Designing a minibinder against a bacterial TPM domain

An exposed β-strand offers backbone hydrogen bonds that a partner strand can satisfy, but the partner's side chains must then suit whatever lies on either side. On this bacterial TPM domain-containing protein, the neighbouring helices mix greasy patches with acidic and basic residues, so an 88-residue binder had to accommodate hydrocarbon and charge at close quarters. All structures and outcomes here were computed by a prediction model, and none was measured.

Target: MEIKASAFFTKEQQLQIRDAIKEAEGETSGEIRVHLETSLSGNVLDRAAWIFRHIKMHETEDRNGVLFYLAVRNKKFAVIGDAGINSKVPDGFWDVIKNILEGNFREGKYCEGIIEGILMAGRQLREHFPHSRDDVNELPDDISFEDNEQPEKQ

Starting binder: NNDEEILKELKKLGKQLAKKLEPKEKKAIKEAGLKPFKVKVEAKKDEGEGTATLVRTQTYIDKNGEELEITIIQRGLTVAMLKKMLAQ

Computed backbone of the complex, before any changes:
Amino acid sequence: MEIKASAFFTKEQQLQIRDAIKEAEGETSGEIRVHLETSLSGNVLDRAAWIFRHIKMHETEDRNGVLFYLAVRNKKFAVIGDAGINSKVPDGFWDVIKNILEGNFREGKYCEGIIEGILMAGRQLREHFPHSRDDVNELPDDISFEDNEQPEKQ
Amino acid sequence: NNDEEILKELKKLGKQLAKKLEPKEKKAIKEAGLKPFKVKVEAKKDEGEGTATLVRTQTYIDKNGEELEITIIQRGLTVAMLKKMLAQ
């Protein structure tokens, strides 16, 4: 059966992922986004980097954005960490994220893997980029789930 | 010029880092019993900045015999950061 990005996760799974982002972004200035595409025809690095910039993940003050990218039919997945988080995370942090994704994705547990990865990234973001204390009022961050319509390369 | 020298240094350090990391990742995956497996580590310059992006790609076979690929992309690595990673 041919799957589209918008249907890759059930509505319940989408809510769980949104809840995980909300939890992970609690008490940090860091931002986490998930971007899904149906298919990828080109290089995953180029595409994920373009998305990262296009949705303005590089515009955080501390350069602490994290993007989880999924091309669901190709089974090509990426995680992008910006300069700020890369300067702060301990040795092996990205290996931990990679192992979380690998261990779950090999078993078909995509939602679980994304959630665990989001929460692990959130722990590092809270440790290194604590949110200014404005009570518990944090801005909600939604996940964008989009079908894969790739722009022409230039 | 200075930008060209920075890009040369980034390429040199990126190649050194890839040479260090790729065998280490292959060893860890072998010890975990995963197969088949492909590992690629490379560094590429960031457009318009004196930084590089480290790209670490690992390809696995899932429970259904289909290929899956996971890429970790670390953006904005300065010469100093690459040197620090190499020193680890």
């Amino acid at each position: 059966m041919e799957i589209k990005a918008s249907a890759f996760f059930t509505k319940e799974q989408q809510l769980q992922i949104r809840d995980a982002i909300k939890e992970a972004e609690g008490e940090t200035s860091g931002e986490i986004r998930v971007h899904l595409e149906t298919s990828l025809s080109g290089n995953v690095l180029d595409r994920a980097a373009w998305i990262f910039r296009h949705i303005k993940m590089h515009e955080t003050e501390d350069r602490n954005g994290v993007l989880f990218y999924l091309a669901v039919r190709n089974k090509k997945f990426a995680v992008i960490g910006d300069a700020g988080i890369n300067s702060k995370v301990p040795d092996g942090f990205w290996d931990v994220i990679k192992n979380i994704l690998e261990g779950n994705f090999r078993e078909g547990k995509y939602c679980e893997g994304i959630i665990e990865g989001i929460l692990m990234a959130g722990r590092q973001l809270r440790e290194h980029f604590p949110h200014s204390r404005d009570d518990v009022n944090e801005l909600p961050d939604d996940i964008s789930f989009e079908d894969n319509e790739q722009p022409e390369k230039q | 010029n200075n930008d060209e020298e920075i890009l040369k240094e980034l390429k040199k350090l990126g190649k050194q880092l890839a040479k260090k990391l790729e065998p280490k990742e292959k060893k860890a995956i072998k010890e975990a019993g995963l197969k088949p497996f492909k590992v690629k580590v490379e560094a590429k310059k960031d457009e318009g900045e004196g930084t590089a992006t480290l790209v670490r790609t690992q390809t696995y076979i899932d429970k259904n015999g289909e290929e899956l690929e996971i890429t970790i992309i670390q953006r904005g690595l300065t010469v100093a950061m690459l040197k620090k990673m190499l020193a680890q």

In the starting model, the binder's third strand paired with the target strand running from K75 to G81. Binder I70 and I72 faced the target helix carrying W94, K98, E102 and F105, while binder I73 lay against target L45 and I80. Each trial changed the best design so far and was compared with it.

The first trial applied L34M+R56N+R75L, and predicted contact with the target was about unchanged. Binder M34 touched target E102 and R106 as the leucine had. On the second strand, N56 gave up a salt bridge to target D95. On the third, L75 escaped the like charge of target R63 and still lay against F52 and I80, but lost a backbone hydrogen bond to A83. Gains and losses may have cancelled, and the starting design stayed.

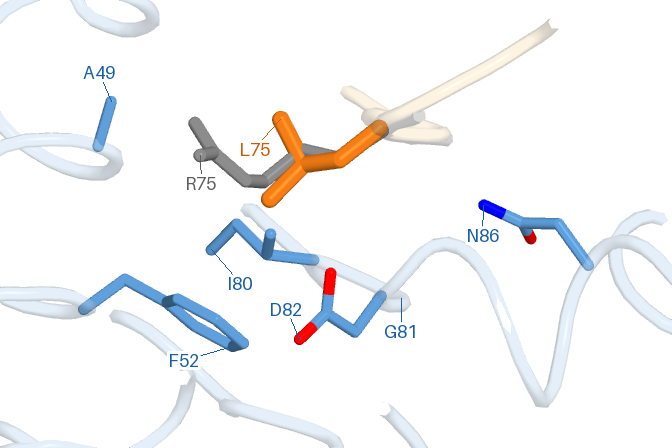
R75L near target F52, I80, G81, D82 and N86, with the old side chain gray, the new one orange and target residues blue. Dashes in these pictures mark polar contacts in a single prediction; the text counts only contacts that most of the models share.

With P36D+E67Q+L68E, the binder was expected to bind more tightly. Binder loop residue 36 had no steady contact before or after, and residue 67 still only grazed target N74 and K75. The visible change was on the third strand, where L68 had rested on target F105 and R106. E68 instead lay against F77, formed a salt bridge with K75 and hydrogen-bonded to Y110. A carboxylate suits a lysine and a tyrosine hydroxyl, making this the likeliest source of the gain, though it was not tested alone. All three substitutions were carried forward.

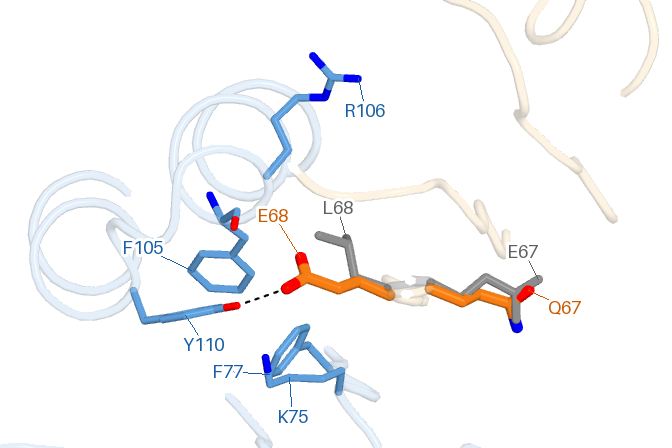
L68E and E67Q with target K75, F77, F105, R106 and Y110.

Given E49D+V55I+Q67D, modelled binding stayed level. Binder I55 covered target L45 as valine had, D49 lost a faint touch on target R63, and D67 remained peripheral. Binder Q58 also lost its hydrogen bond to target K98. The extra carbon at 55 found no new partner, and the set was dropped.

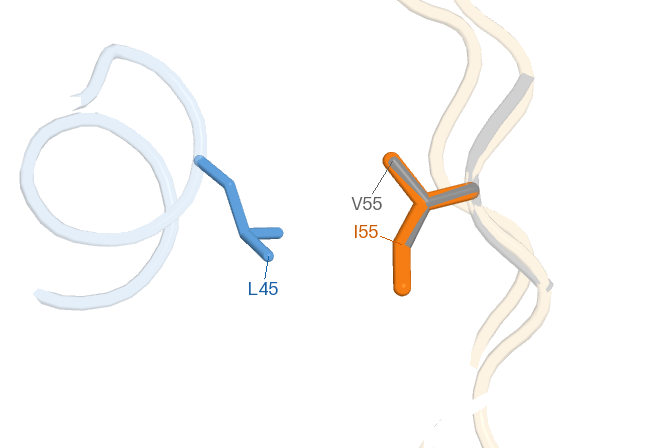
V55I beside target L45.

Once K63V+R75N+M81Q was in the sequence, predicted affinity was much the same. Binder V63 in the hairpin loop kept the backbone hydrogen bond to target R106 but lost the bond to E107. N75 shed both the repulsion from target R63 and a salt bridge to D82, while keeping its backbone bonds to G81 and N86. In the second helix, Q81 traded packing on target N86 for a hydrogen bond to its backbone. The surviving main-chain bonds may have mattered most, and none of the substitutions was kept.

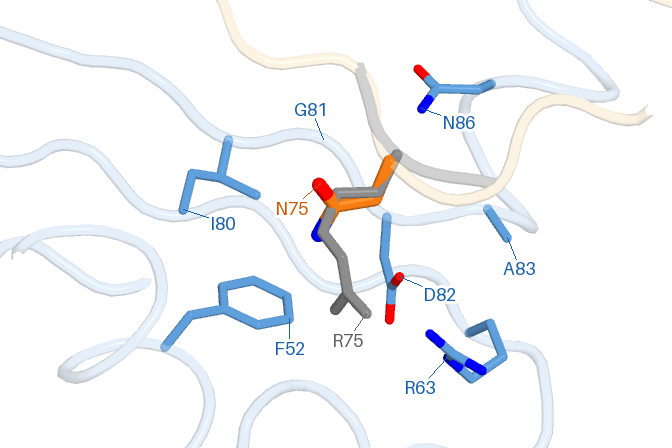
R75N among target R63, I80, G81, D82 and N86.

When F37E+R56K+Y60F was applied, modelled contact again held steady. Binder loop residue F37 had rested on target E102, whereas E37 paired with R106 at the price of sitting near E102's negative charge. K56 preserved the salt bridge to target D95, F60 added contact with F105, and binder E25 gained a bridge to target K98. The new contacts brought no clear net benefit, so the best design so far stood.

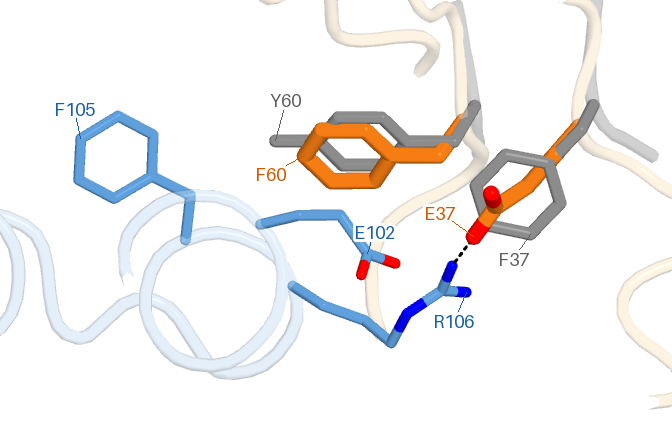
Y60F and F37E facing target E102, F105 and R106.

With R56Q+Q58K+I72V, the binder was expected to bind about as tightly. Binder Q56 lost the bridge to target D95, but its strand neighbour K58 switched from target K98 to a salt bridge with E102 and a hydrogen bond with N99. The shorter V72 still touched target W94 and K98 but no longer reached V79. One ion pair may have replaced another, and the set was not retained.

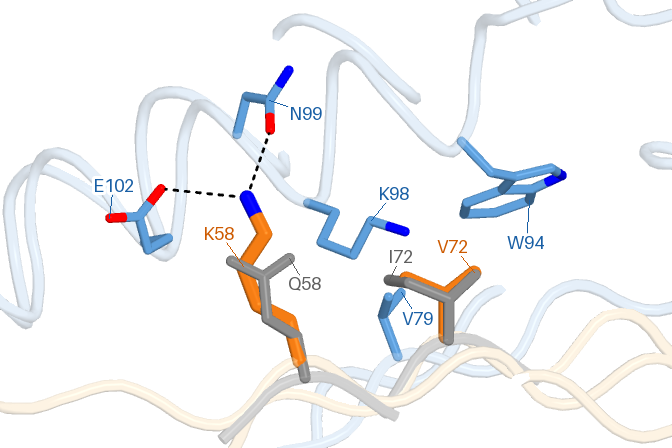
I72V and Q58K with target V79, W94, K98, N99 and E102.

Predicted binding dropped with Y60F+Q74I+M81Q. Binder F60 again reached target F105, and I74 sat against target N86 and W94 as glutamine had. Q81 exchanged its packing on target N86 and S87 for a hydrogen bond to the A83 backbone, and binder L77 came away from N86. Y60F and M81Q had each appeared in a level trial, which cast suspicion on the branched, nonpolar residue at 74, although its contacts showed no obvious defect. The set was discarded.

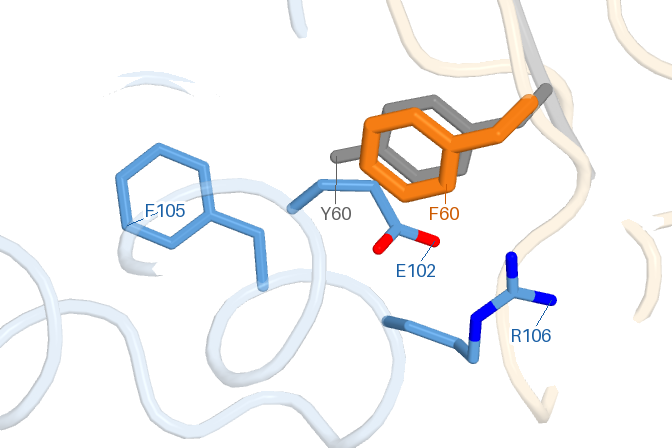
Y60F beside target E102, F105 and R106.

Once I70Y+Q74R+K84F was in place, computed affinity was lower. Binder I70 had nestled among target F77, L101, E102 and F105, but tyrosine no longer touched L101. Nearby, binder D62 and K63 lost their hold on target R106, suggesting that the larger ring displaced the hairpin. R74 kept the glutamine's partners, and helix residue 84 made no steady contact either way. These substitutions were also left behind.

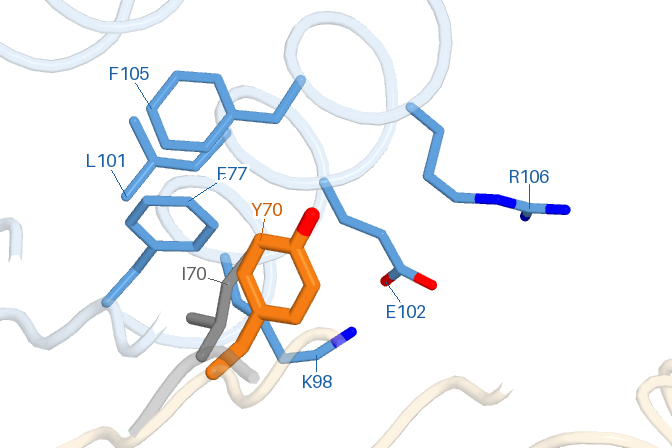
I70Y among target F77, L101, E102 and F105.

Applying R56N+I73V+L77I weakened predicted contact. Binder N56 lost the bridge to target D95, and Q58 its hydrogen bond to K98. Yet V73 kept its packing on target L45 and I80 along with its strand pairing, and I77 still touched target N86. Because R56N had been tolerated in the first trial, a thinner fit at 73 was a possible cause, but the contacts did not settle it. Nothing was carried forward.

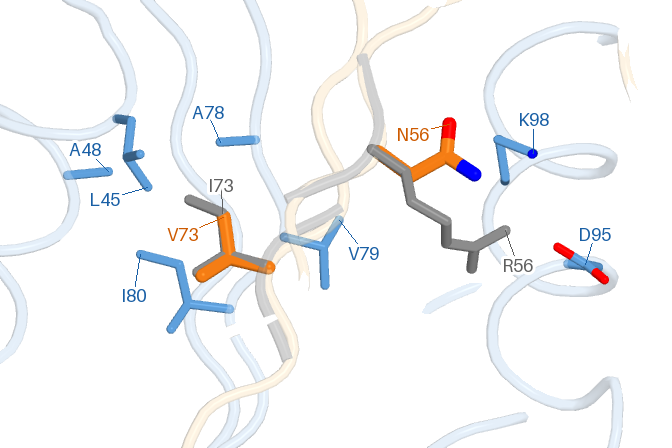
I73V and R56N with target L45, V79, I80, D95 and K98.

With E25D+Y60F+I70V, the binder was expected to bind roughly as well as before. D25, in the binder's first helix, remained near the like charge of target D95, and F60 kept the tyrosine's partners. V70 lost target E102 but held the hydrophobic F77, L101 and F105, so a smaller aliphatic residue apparently sufficed there. The best design so far was unchanged.

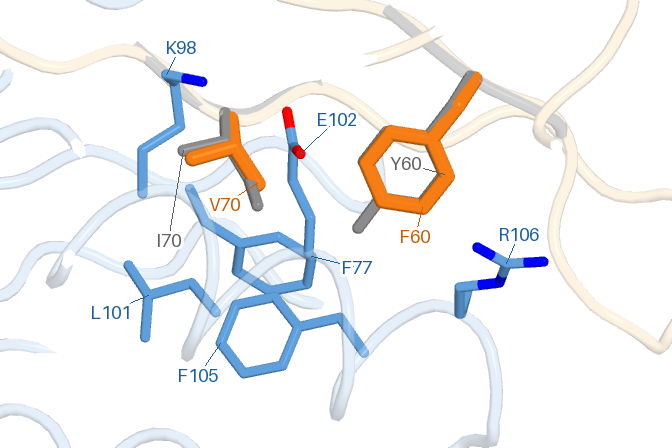
I70V and Y60F with target F77, L101, E102, F105 and R106.

Given R56V+E68T+Q74N, modelled binding fell. Binder T68 still touched target K75 and F77, but the salt bridge and the hydrogen bond to Y110 were gone, as expected for a short, uncharged side chain. The binder's hairpin also lost its backbone pairing with target R106. V56 gave up the bridge to target D95, while N74 gained a hydrogen bond to W94. The result fitted a useful role for E68 without isolating it, and the set was dropped.

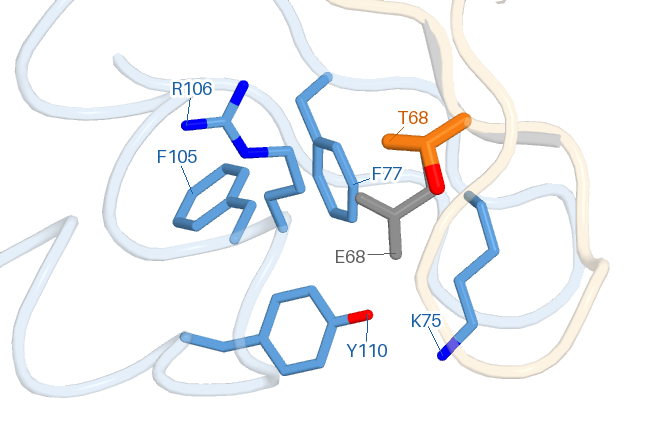
E68T near target K75, F77 and Y110.

Once K44D+I70F+M81Q was introduced, predicted affinity was far lower. On the binder's first strand, D44 lost the packing that lysine had made on target L45, and Q81 again swapped packing for a bond to the target N86 backbone. F70 kept all of isoleucine's partners, but binder D62 and K63 lost their contacts with target R106 and their hydrogen bond to E107. As with tyrosine, a ring at 70 may have crowded the hairpin, though uncovering L45 could also have contributed. The set was discarded.

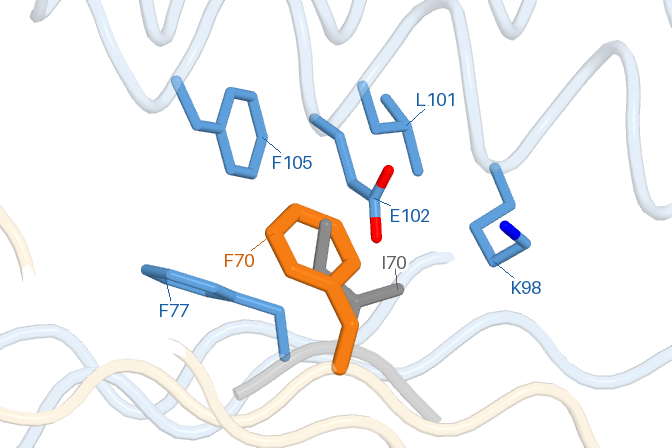
I70F among target F77, L101, E102 and F105.

When F37E+K45L+Q58W was applied, modelled contact strengthened. Binder W58 replaced a hydrogen bond to target K98 with packing against it, a natural fit between a broad ring and lysine's hydrocarbon stem. E37 formed salt bridges with target K98 and R106, despite the nearby E102, and binder D36 now paired with R106 too. Binder residue 45 made no steady contact before or after. Since F37E had earlier been part of a level trial, its benefit may have depended on the accompanying changes. All three were carried forward.

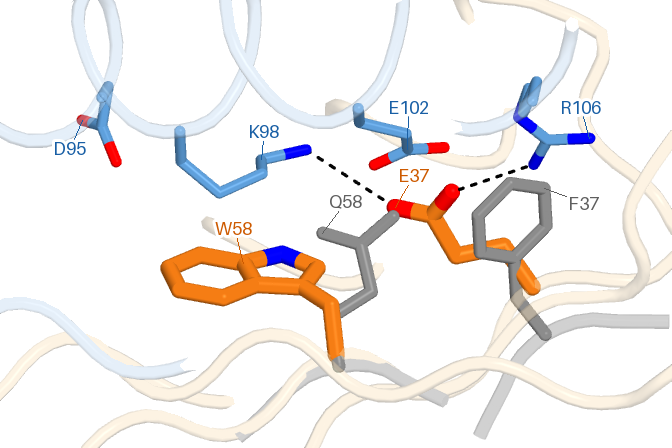
F37E and Q58W facing target D95, K98, E102 and R106.

With L34K+D36S+R56E, the binder was expected to bind less tightly. Binder K34 made a backbone hydrogen bond to target R106, and S36 traded its salt bridge with R106 for hydrogen bonds to K98 and E102. Binder E37 lost its bridge to K98, and E56, now sharing the charge of target D95, made no steady contact. The new hydrogen bonds seemingly failed to repay the lost ion pairs, and the set was not kept.

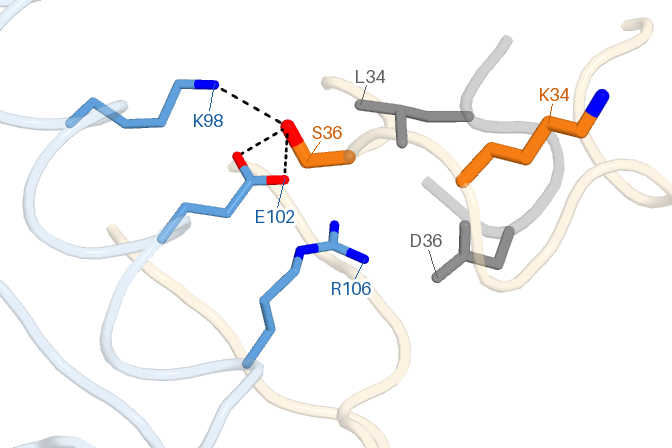
D36S and L34K near target K98, E102 and R106, with the old binder overlaid on the new pose.

Given Y60T+I61M+R75L, predicted binding stayed about level. Binder T60 replaced packing on target E102 and R106 with a hydrogen bond to R106, while M61 lost a backbone bond to that arginine. L75 gave up the bridge to target D82, but avoided R63 and gained contact with F52. These looked like even exchanges, and none was adopted.

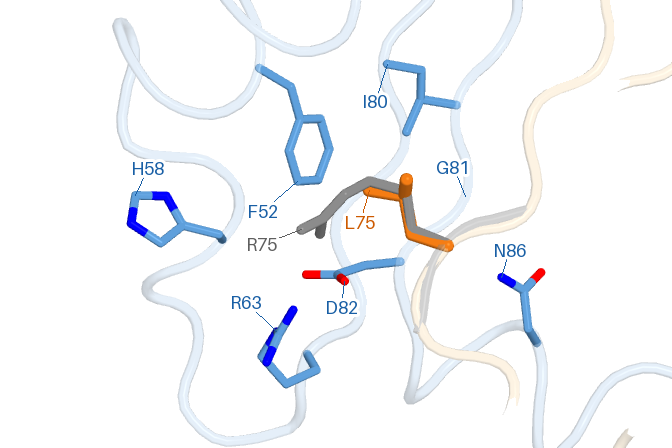
R75L among target F52, R63, I80, G81 and D82.

The best design overall came from the thirteenth trial and carried P36D+F37E+K45L+Q58W+E67Q+L68E. It was predicted to bind far better than the starting design, with a confidently modelled interface.

Final binder: NNDEEILKELKKLGKQLAKKLEPKEKKAIKEAGLKDEKVKVEAKLDEGEGTATLVRTWTYIDKNGEQEEITIIQRGLTVAMLKKMLAQ

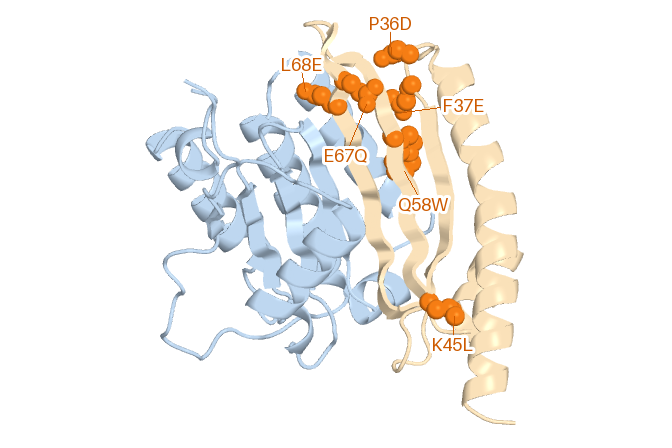
The whole final complex, with the target pale blue, the binder pale orange and side chains that differ from the start as orange spheres.

For this target, the predictions favor a binder strand, residues 69 to 75, paired with the exposed target strand and carrying aliphatic side chains: isoleucine or valine at 70 and 72, and isoleucine at 73 over target L45 and I80. Around that core, they favor glutamate at binder 68 for target K75 and Y110, acidic residues at 36 and 37 for target K98 and R106, and tryptophan at 58 against K98. Binder 75 accepted arginine, leucine or asparagine, each keeping its backbone bond to target G81.

The predictions argue against aromatic rings at binder 70, shortening and neutralizing E68, and loosening the hairpin from target R106. They also favor leaving binder Q74 alone, since every set that replaced it did worse, and more tentatively keeping K44 over target L45. All substitutions were tried in groups, so each of these preferences remains an inference.